The target is a JAB domain-containing protein from Pseudomonadota, and the sequence used here may be a single domain of it.

Target sequence: MKVEFTQPLRARMRQALAKARRREIGGILMAEQVEAGHFRLADFTIDEVTGSAAHFVRSVEHHHRALDRFYEETASDFVRFNYLGEWHSHPNHLPIPSSTDLASMQDLVEGERDIPFAMLLIVRTAWWRRLLLSATLFQRGAPPEPIEIIDGAKGNQT

Starting minibinder, 66 residues: SRLARELMAAIRRALAAAGGDQEARQKLKMMLRFFEQNVMESDEDPEYREIVREAEEELARILRSR

Co-folded model of the target and the binder:
């Protein structure tokens, strides 16, 4: 699986991280499926994390409203445009999933909801550098696997 | 970056030695992918060194808990 994370969207996320300083923030990821196994991030929500990395996504009404607006804007083409997963920041440690992050995301895809797979994107600002990140695929019945993140510069290569 | 390449080699060795420890293998794969995707331009940059040191500490924890 590979996921495009374009420079304009990265810049918007960096702005949010700069404003948050040392506070963890996160939200949901909404994406376009470009083709099988290839997604392009289209949008994300922002909220303050309150002690659990995956907690804010399932309990905050504004994420549901943002998702509903995304569906309206994409004409409810759920096969092409949909929720892809979650993101949050690790401002003070390596931007890779913690044991809690792994367990929470595995519970999400193993649960009774119709979410057979999801991505977790974890980010950290490097002030002299770009956005540092990791992306992990969680699938029902499978162990988590790392995802390739690309900037999308090659999306229409001939 | 020589520091990143040396760390990635250590991660690869640890991954080969992890056997059936699924949690350790997952963490090592995620660390390896992180350094593959996040280019480190200079070994002398303090922020690069801090990230490498944090990863070395995490690798050591994984190896101790095996």

The target site comprises a largely nonpolar loop at N92–P97, helical residues S99 and L102, strand residues between R124 and T136, and a proline-rich stretch at P143–I149. The binder meets it with helix 2, helix 3 and the loop between them. All structures and binding outcomes described here are computed rather than measured.

## Trial 1: Q26→W/F34→D/Y48→D

Scoring of Q26→W/F34→D/Y48→D places its predicted binding far below that of the starting design. In the starting binder, Q26 rests against target P144, F34 sits among target P95, I96, L132 and L133, and Y48 has no consistent partner. The variant cannot be placed reliably on the target. A charge in the nonpolar surroundings of F34 is a plausible cause, but the mutations are not separated here.

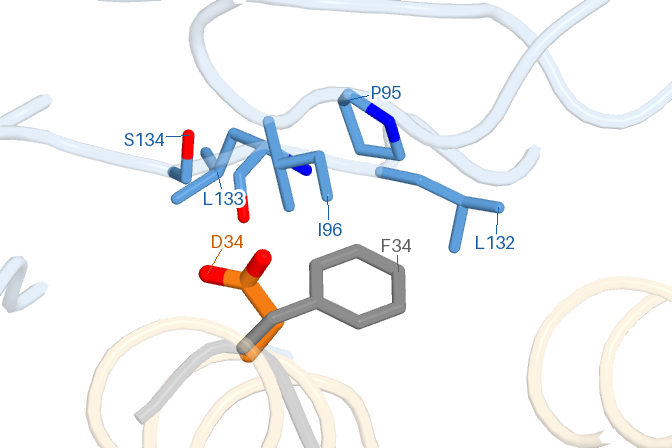
Binder F34→D beside target P95, I96, L132 and L133, with the old side chain gray, the new one orange and target residues blue. Throughout, dashed lines are the polar contacts of just the one model drawn; the text counts only contacts that most of the models share.

## Trial 2: F34→D/Y48→F

The predicted binding call for F34→D/Y48→F is a large loss. Again no dependable bound arrangement emerges, and the starting design stays the running best. Both variants replace the aromatic ring at position 34 of helix 2 with a short carboxylate, which would be costly to bury against the target's proline, isoleucine and leucines.

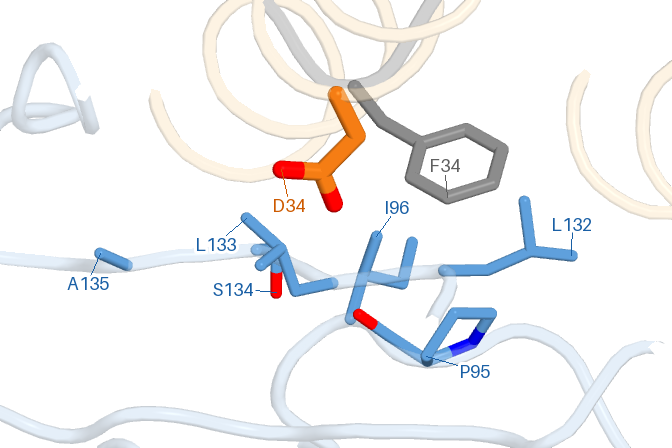
Binder F34→D, laid onto the earlier design's pose, near target P95, I96, L132 and L133.

## Trial 3: E50→D

The computed outcome of E50→D is no real change in binding. On binder helix 3, E50 only grazes target R124, and the shorter aspartate has no lasting contact. Binder D45 and Y48 pick up interactions with target R130 without evident benefit. Position 50 appears peripheral, and E50 stays.

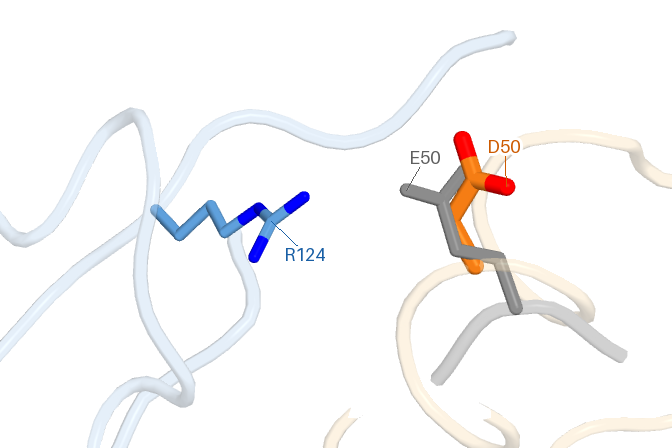
Binder E50→D near target R124.

## Trial 4: Y48→F

Adding Y48→F to the binder is expected to leave binding about the same. Neither ring engages the target steadily from this helix 3 position. Elsewhere, binder Q37 moves its hydrogen bond from the backbone of target I147 to that of I149, and binder Q26 leaves target P144. The mutation is not kept, but its neutrality points to F34→D as the source of the loss in trial 2.

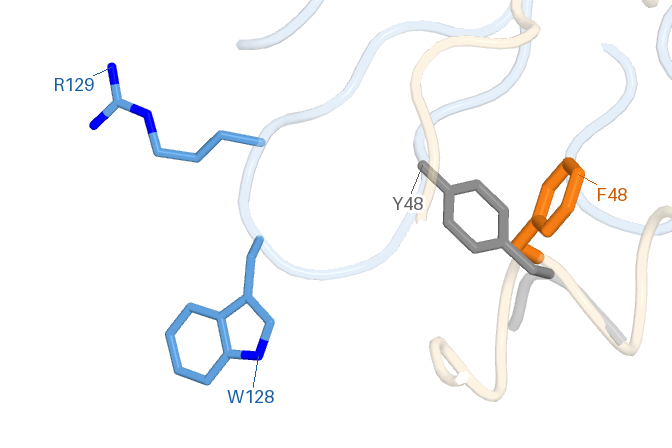
Binder Y48→F near target W128 and R129.

## Trial 5: Q26→S

When introduced into this binder, Q26→S improves predicted binding. The helix 2 glutamine lies against target P144, whereas serine only brushes P143 and P144. A small side chain may fit more easily beside these rigid prolines, although the contacts alone do not explain the gain. The variant becomes the running best.

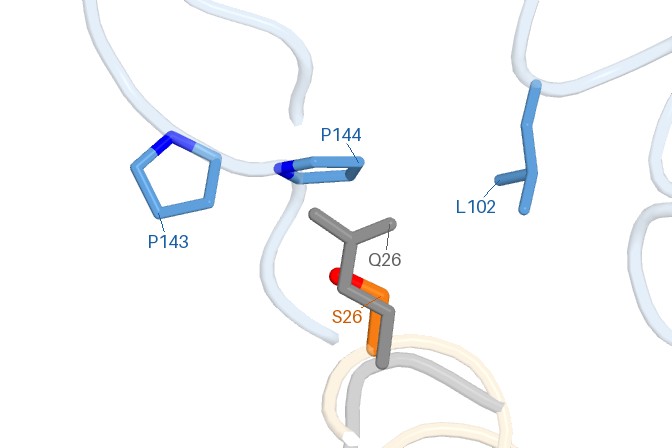
Binder Q26→S near target L102, P143 and P144.

## Trial 6: E41→D

Scoring of E41→D places it level with the running best in predicted binding. This binder loop position has no stable target contact with either acid, and the charge is conserved. A salt bridge appears between binder D45 and target R130 but brings no advantage, so E41 remains.

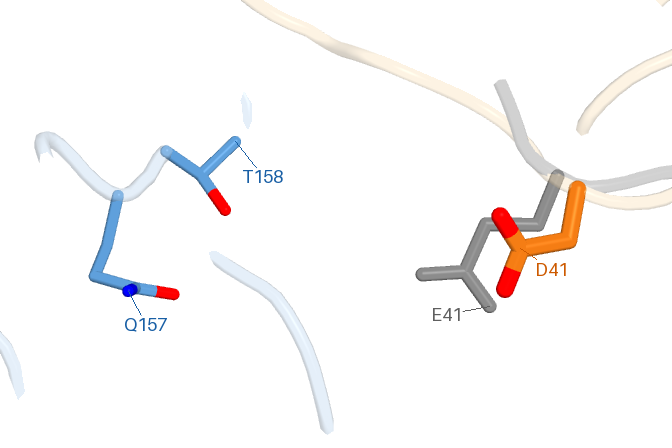
Binder E41→D with target Q157 and T158.

## Trial 7: M30→I

The predicted binding call for M30→I is a gain. From binder helix 2, methionine contacts target P97, L102 and T136. Isoleucine keeps P97 and T136, gives up L102, and adds I96 and P146, while binder E54 settles against target H93. The branched, less flexible side chain probably fits better between the target's two proline-containing loops. I30 is carried forward with S26.

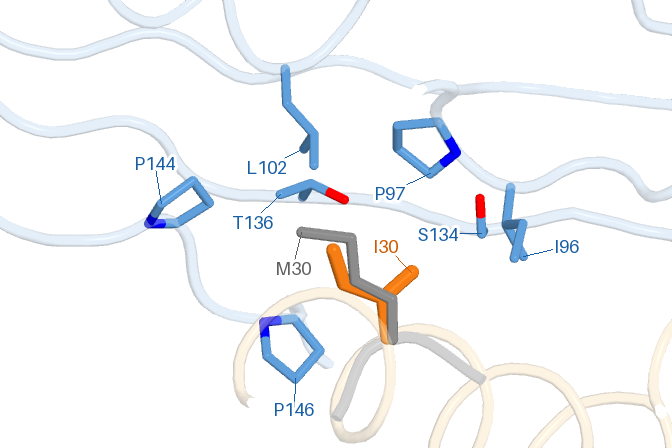
Binder M30→I among target I96, P97, L102, T136 and P146.

## Trial 8: M31→L/E54→Q

The modelled outcome of M31→L/E54→Q is a gain in binding. Binder M31 leans on target I96, while leucine makes only glancing contact with L94 and I96. On helix 3, Q54 loses the glutamate's salt bridge to target R124 but retains its contact with H93 and hydrogen bond to the L94 backbone. Binder F34 and E58 newly reach target L94 and I96, respectively, suggesting a closer fit along this loop. Both mutations are kept, though neither can be credited alone.

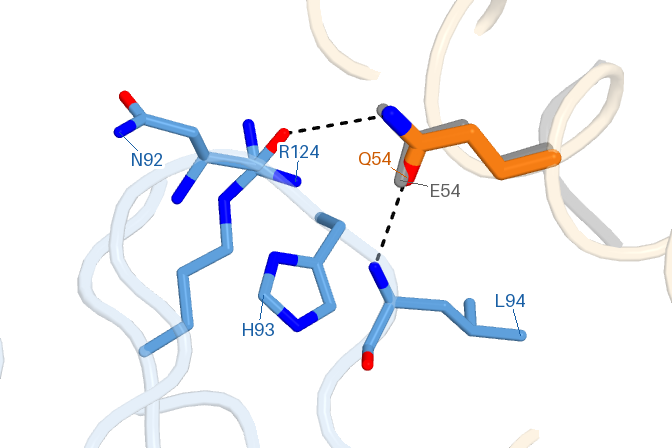
Binder E54→Q near target H93, L94 and R124.

## Trial 9: N38→V/V39→N

Adding N38→V/V39→N is predicted to make little difference to binding. In the binder loop, V38 still meets target L132 but lacks the asparagine's hydrogen bond to the L133 backbone, and N39 largely withdraws from target R130. Binder F34, Q37 and E41 also lose interactions. New contacts of binder I51 with target W127 and binder Q54 with target L94 may compensate. The pair is not adopted.

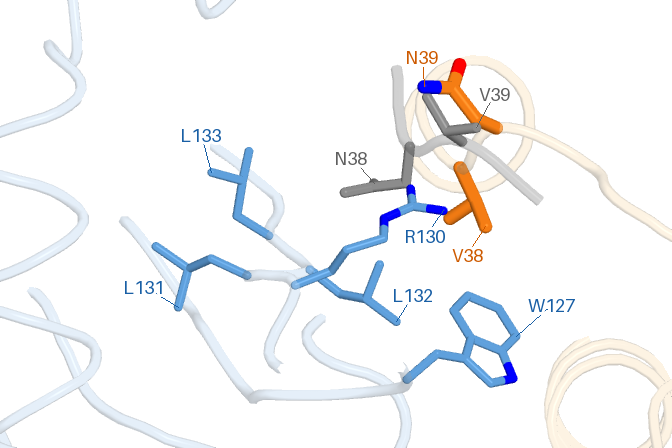
Binder N38→V/V39→N near target W127, R130, L132 and L133.

## Trial 10: L31→Y/F34→L

In this binder, L31→Y/F34→L severely impairs predicted binding. F34 spans target L94, P95, I96, L132 and L133, but leucine reaches only P95 and L132. Binder Y31 lies against target I96, while binder Q54 loses its hold on target H93 and the L94 backbone. Nonpolar character alone may be insufficient at position 34, although the bulky tyrosine could also disturb the fit. Both mutations are discarded.

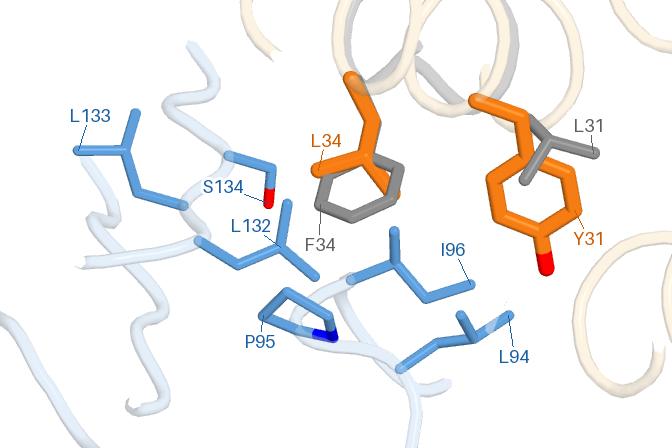
Binder L31→Y/F34→L beside target L94, P95, I96, L132 and L133.

## Trial 11: A55→G

Scoring of A55→G puts its predicted binding on a par with the running best. Removing the methyl group from helix 3 leaves only faint contact with target L94. Binder Q54 shifts its packing from target H93 to L94, perhaps making up the difference. A55 stays.

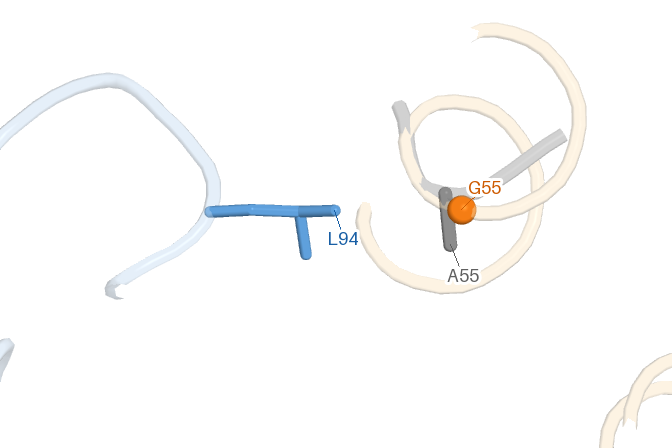
Binder A55→G beside target L94.

## Trial 12: E47→D/A55→G/L59→Y

The computed binding call for E47→D/A55→G/L59→Y is essentially no change. On binder helix 3, D47 keeps the hydrogen bond to the backbone of target W127 but loses the glutamate's R124 salt bridge and A126 contact. G55 again has little contact with target L94, which binder I51 and Q54 now cover. Position 59 has no steady partner before or after. The salt bridge seems dispensable here, and the running best is unchanged.

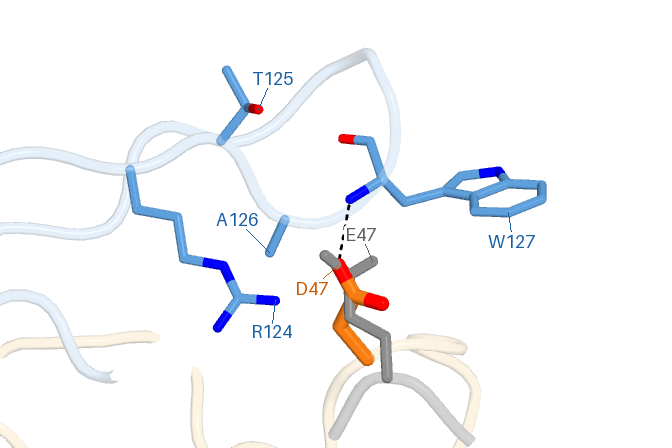
Binder E47→D near target R124, A126 and W127.

## Trial 13: V39→P/D45→I/Y48→V

The predicted outcome of V39→P/D45→I/Y48→V is a gain in binding. In the running best, binder D45 hydrogen-bonds to target W127 and binder Y48 lies against it. After mutation, I45 and V48 both make nonpolar contact with that tryptophan, and binder position 39 leaves target R130 to graze it. Branched aliphatic side chains plausibly suit the indole ring, and proline may stiffen the binder loop. All three are carried forward, with their separate contributions unresolved.

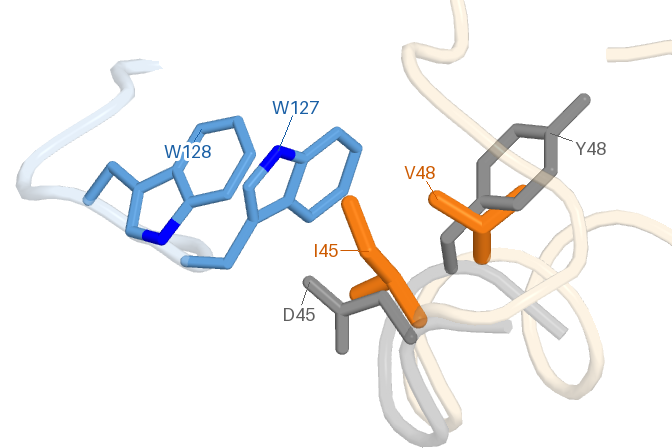
Binder D45→I/Y48→V near target W127 and W128.

## Trial 14: K29→R/Q37→M/A55→K

Adding K29→R/Q37→M/A55→K is expected to make binding much weaker. Binder R29 stays on target P146 but lacks the lysine's salt bridge to E145. M37 keeps target L133 and I149 and adds S134, but forfeits the hydrogen bond to the I149 backbone. K55 puts a long, charged side chain against nonpolar target L94. Binder S26, K27 and I30 also lose contacts, suggesting that helix 2 sits less well. Any of the mutations could contribute, and none is kept.

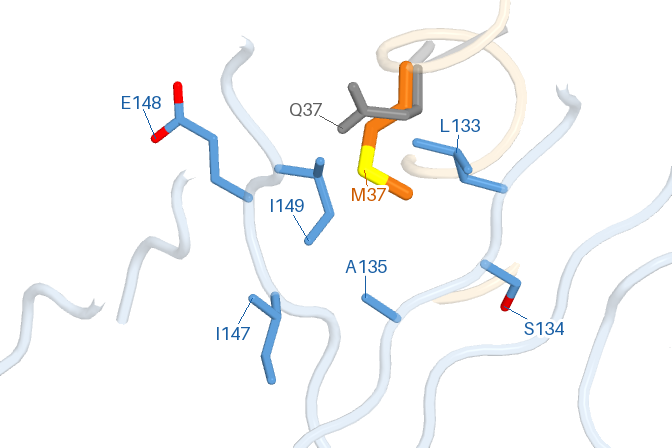
Binder Q37→M near target L133, S134 and I149.

## Trial 15: E47→D/A55→R

When introduced into this binder, E47→D/A55→R greatly impairs modelled binding. D47 retains none of the glutamate's steady contacts with target R124, A126 and W127, and R55 takes the alanine's place against target L94. Binder I30, Q37 and M40 also lose packing. Since E47→D is tolerated in trial 12, the large, charged arginine is the likelier cause, although the backgrounds differ. The running best stands.

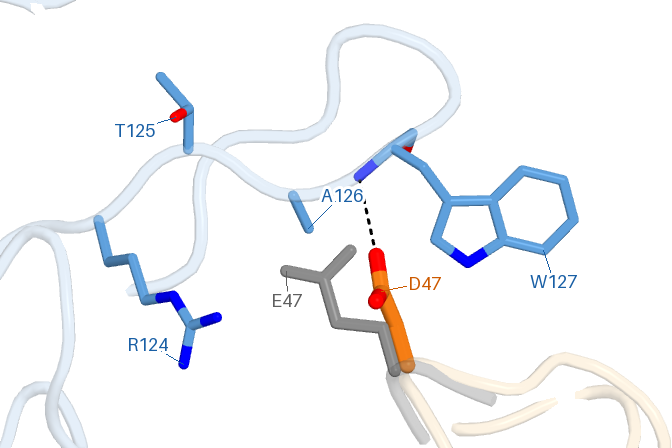
Binder E47→D alongside target R124, T125, A126 and W127.

## Trial 16: R33→K/A55→Y

Scoring of R33→K/A55→Y places its predicted binding far below the running best. On binder helix 2, lysine contacts target P146 just as arginine does. Y55 extends beyond target L94 to I96, while binder F34 loses target L94 and L133, and binder Q37 loses its packing against target I149. The tyrosine may crowd the surface that F34 occupies, but a cost from K33 cannot be excluded. Neither is retained.

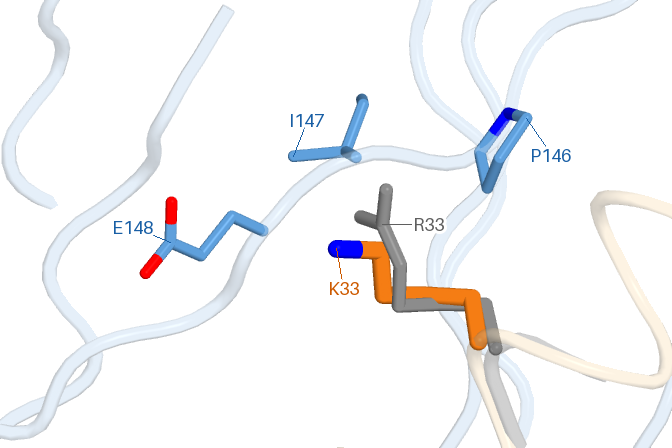
Binder R33→K near target P146, I147 and E148.

## Trial 17: E47→L/Q54→L

The predicted binding call for E47→L/Q54→L is no appreciable change. Binder L47 keeps target A126 and W127 without the glutamate's polar bonds, and binder E50 takes over the salt bridge to target R124. L54 exchanges a backbone hydrogen bond for packing against target H93 and L94. Binder I51 gains target L94 and L132 as F34 leaves L94. Nonpolar contact seems to offset the lost bonds, and the pair is not adopted.

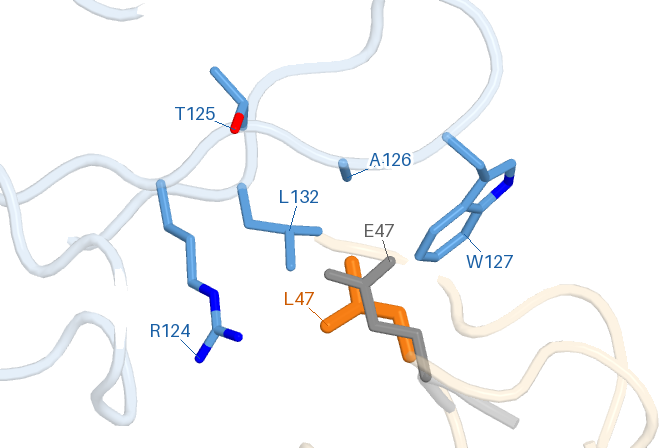
Binder E47→L near target R124, A126, W127 and L132.

## Trial 18: A55→Y

The computed outcome of A55→Y alone is a loss of binding. The ring again covers target L94 and I96, binder F34 again loses target L94 and L133, and binder K27 leaves target L102. This supports the inference that bulk at position 55 disturbs helix 2. The larger loss in trial 16 suggests that R33→K adds a cost there. A55 is retained.

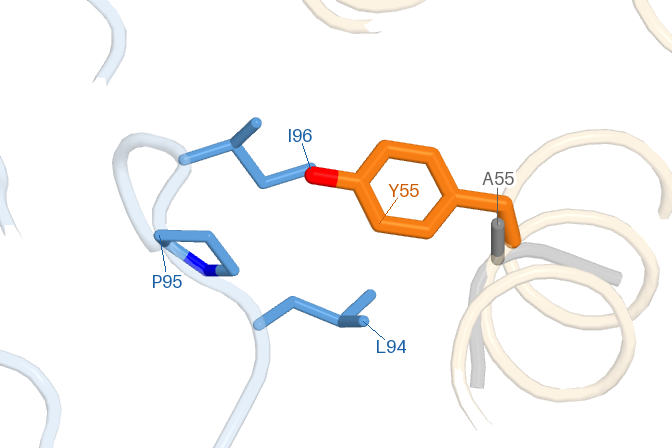
Binder A55→Y beside target L94, P95 and I96.

## Trial 19: E47→N

Adding E47→N is predicted to leave binding much as it is. Asparagine still touches target W127 but gives up the backbone hydrogen bond, the A126 contact and the R124 salt bridge. As in trials 12 and 17, these interactions appear to add little overall, perhaps because water competes for the polar groups. E47 stays.

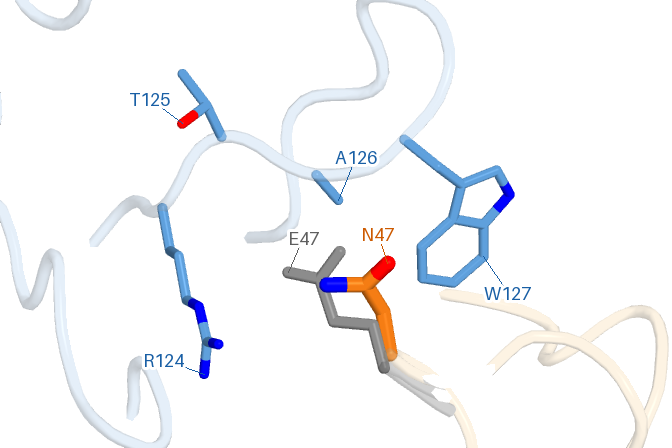
Binder E47→N near target R124, A126 and W127.

## The best design and what the target favors

The best design is the trial 13 variant, Q26→S/M30→I/M31→L/V39→P/D45→I/Y48→V/E54→Q. Its predicted binding is far better than that of the starting design, and its interface is modelled with confidence.

Final sequence: SRLARELMAAIRRALAAAGGDQEARSKLKILLRFFEQNPMESDEIPEVREIVRQAEEELARILRSR

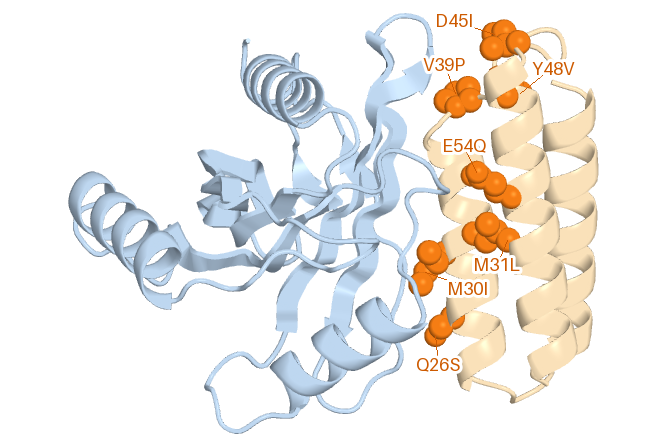
The final complex, with the target pale blue, the binder pale orange and side chains that differ from the start as orange spheres.

The predictions favor an interface centered on binder F34, whose ring lies between target L94–I96 and L132–L133. Along helix 2, they prefer isoleucine to methionine at 30, and serine to glutamine at 26, where the final model shows a hydrogen bond to the backbone of target P144. Binder K29 pairs with target E145, R33 rests on target P146, and Q37 bonds to the backbone of target I149, though none is tested alone. Aliphatic I45 and V48 against target W127 are favored as a set with P39, as is L31 together with Q54.

Binder position 55, facing target L94, is best kept small, as alanine or glycine, while positions 47 and 50 tolerate some change. The predictions disfavor aspartate at 34 and tyrosine at 55 and, on the less direct evidence of combined mutations, leucine at 34 and long, charged side chains at 55.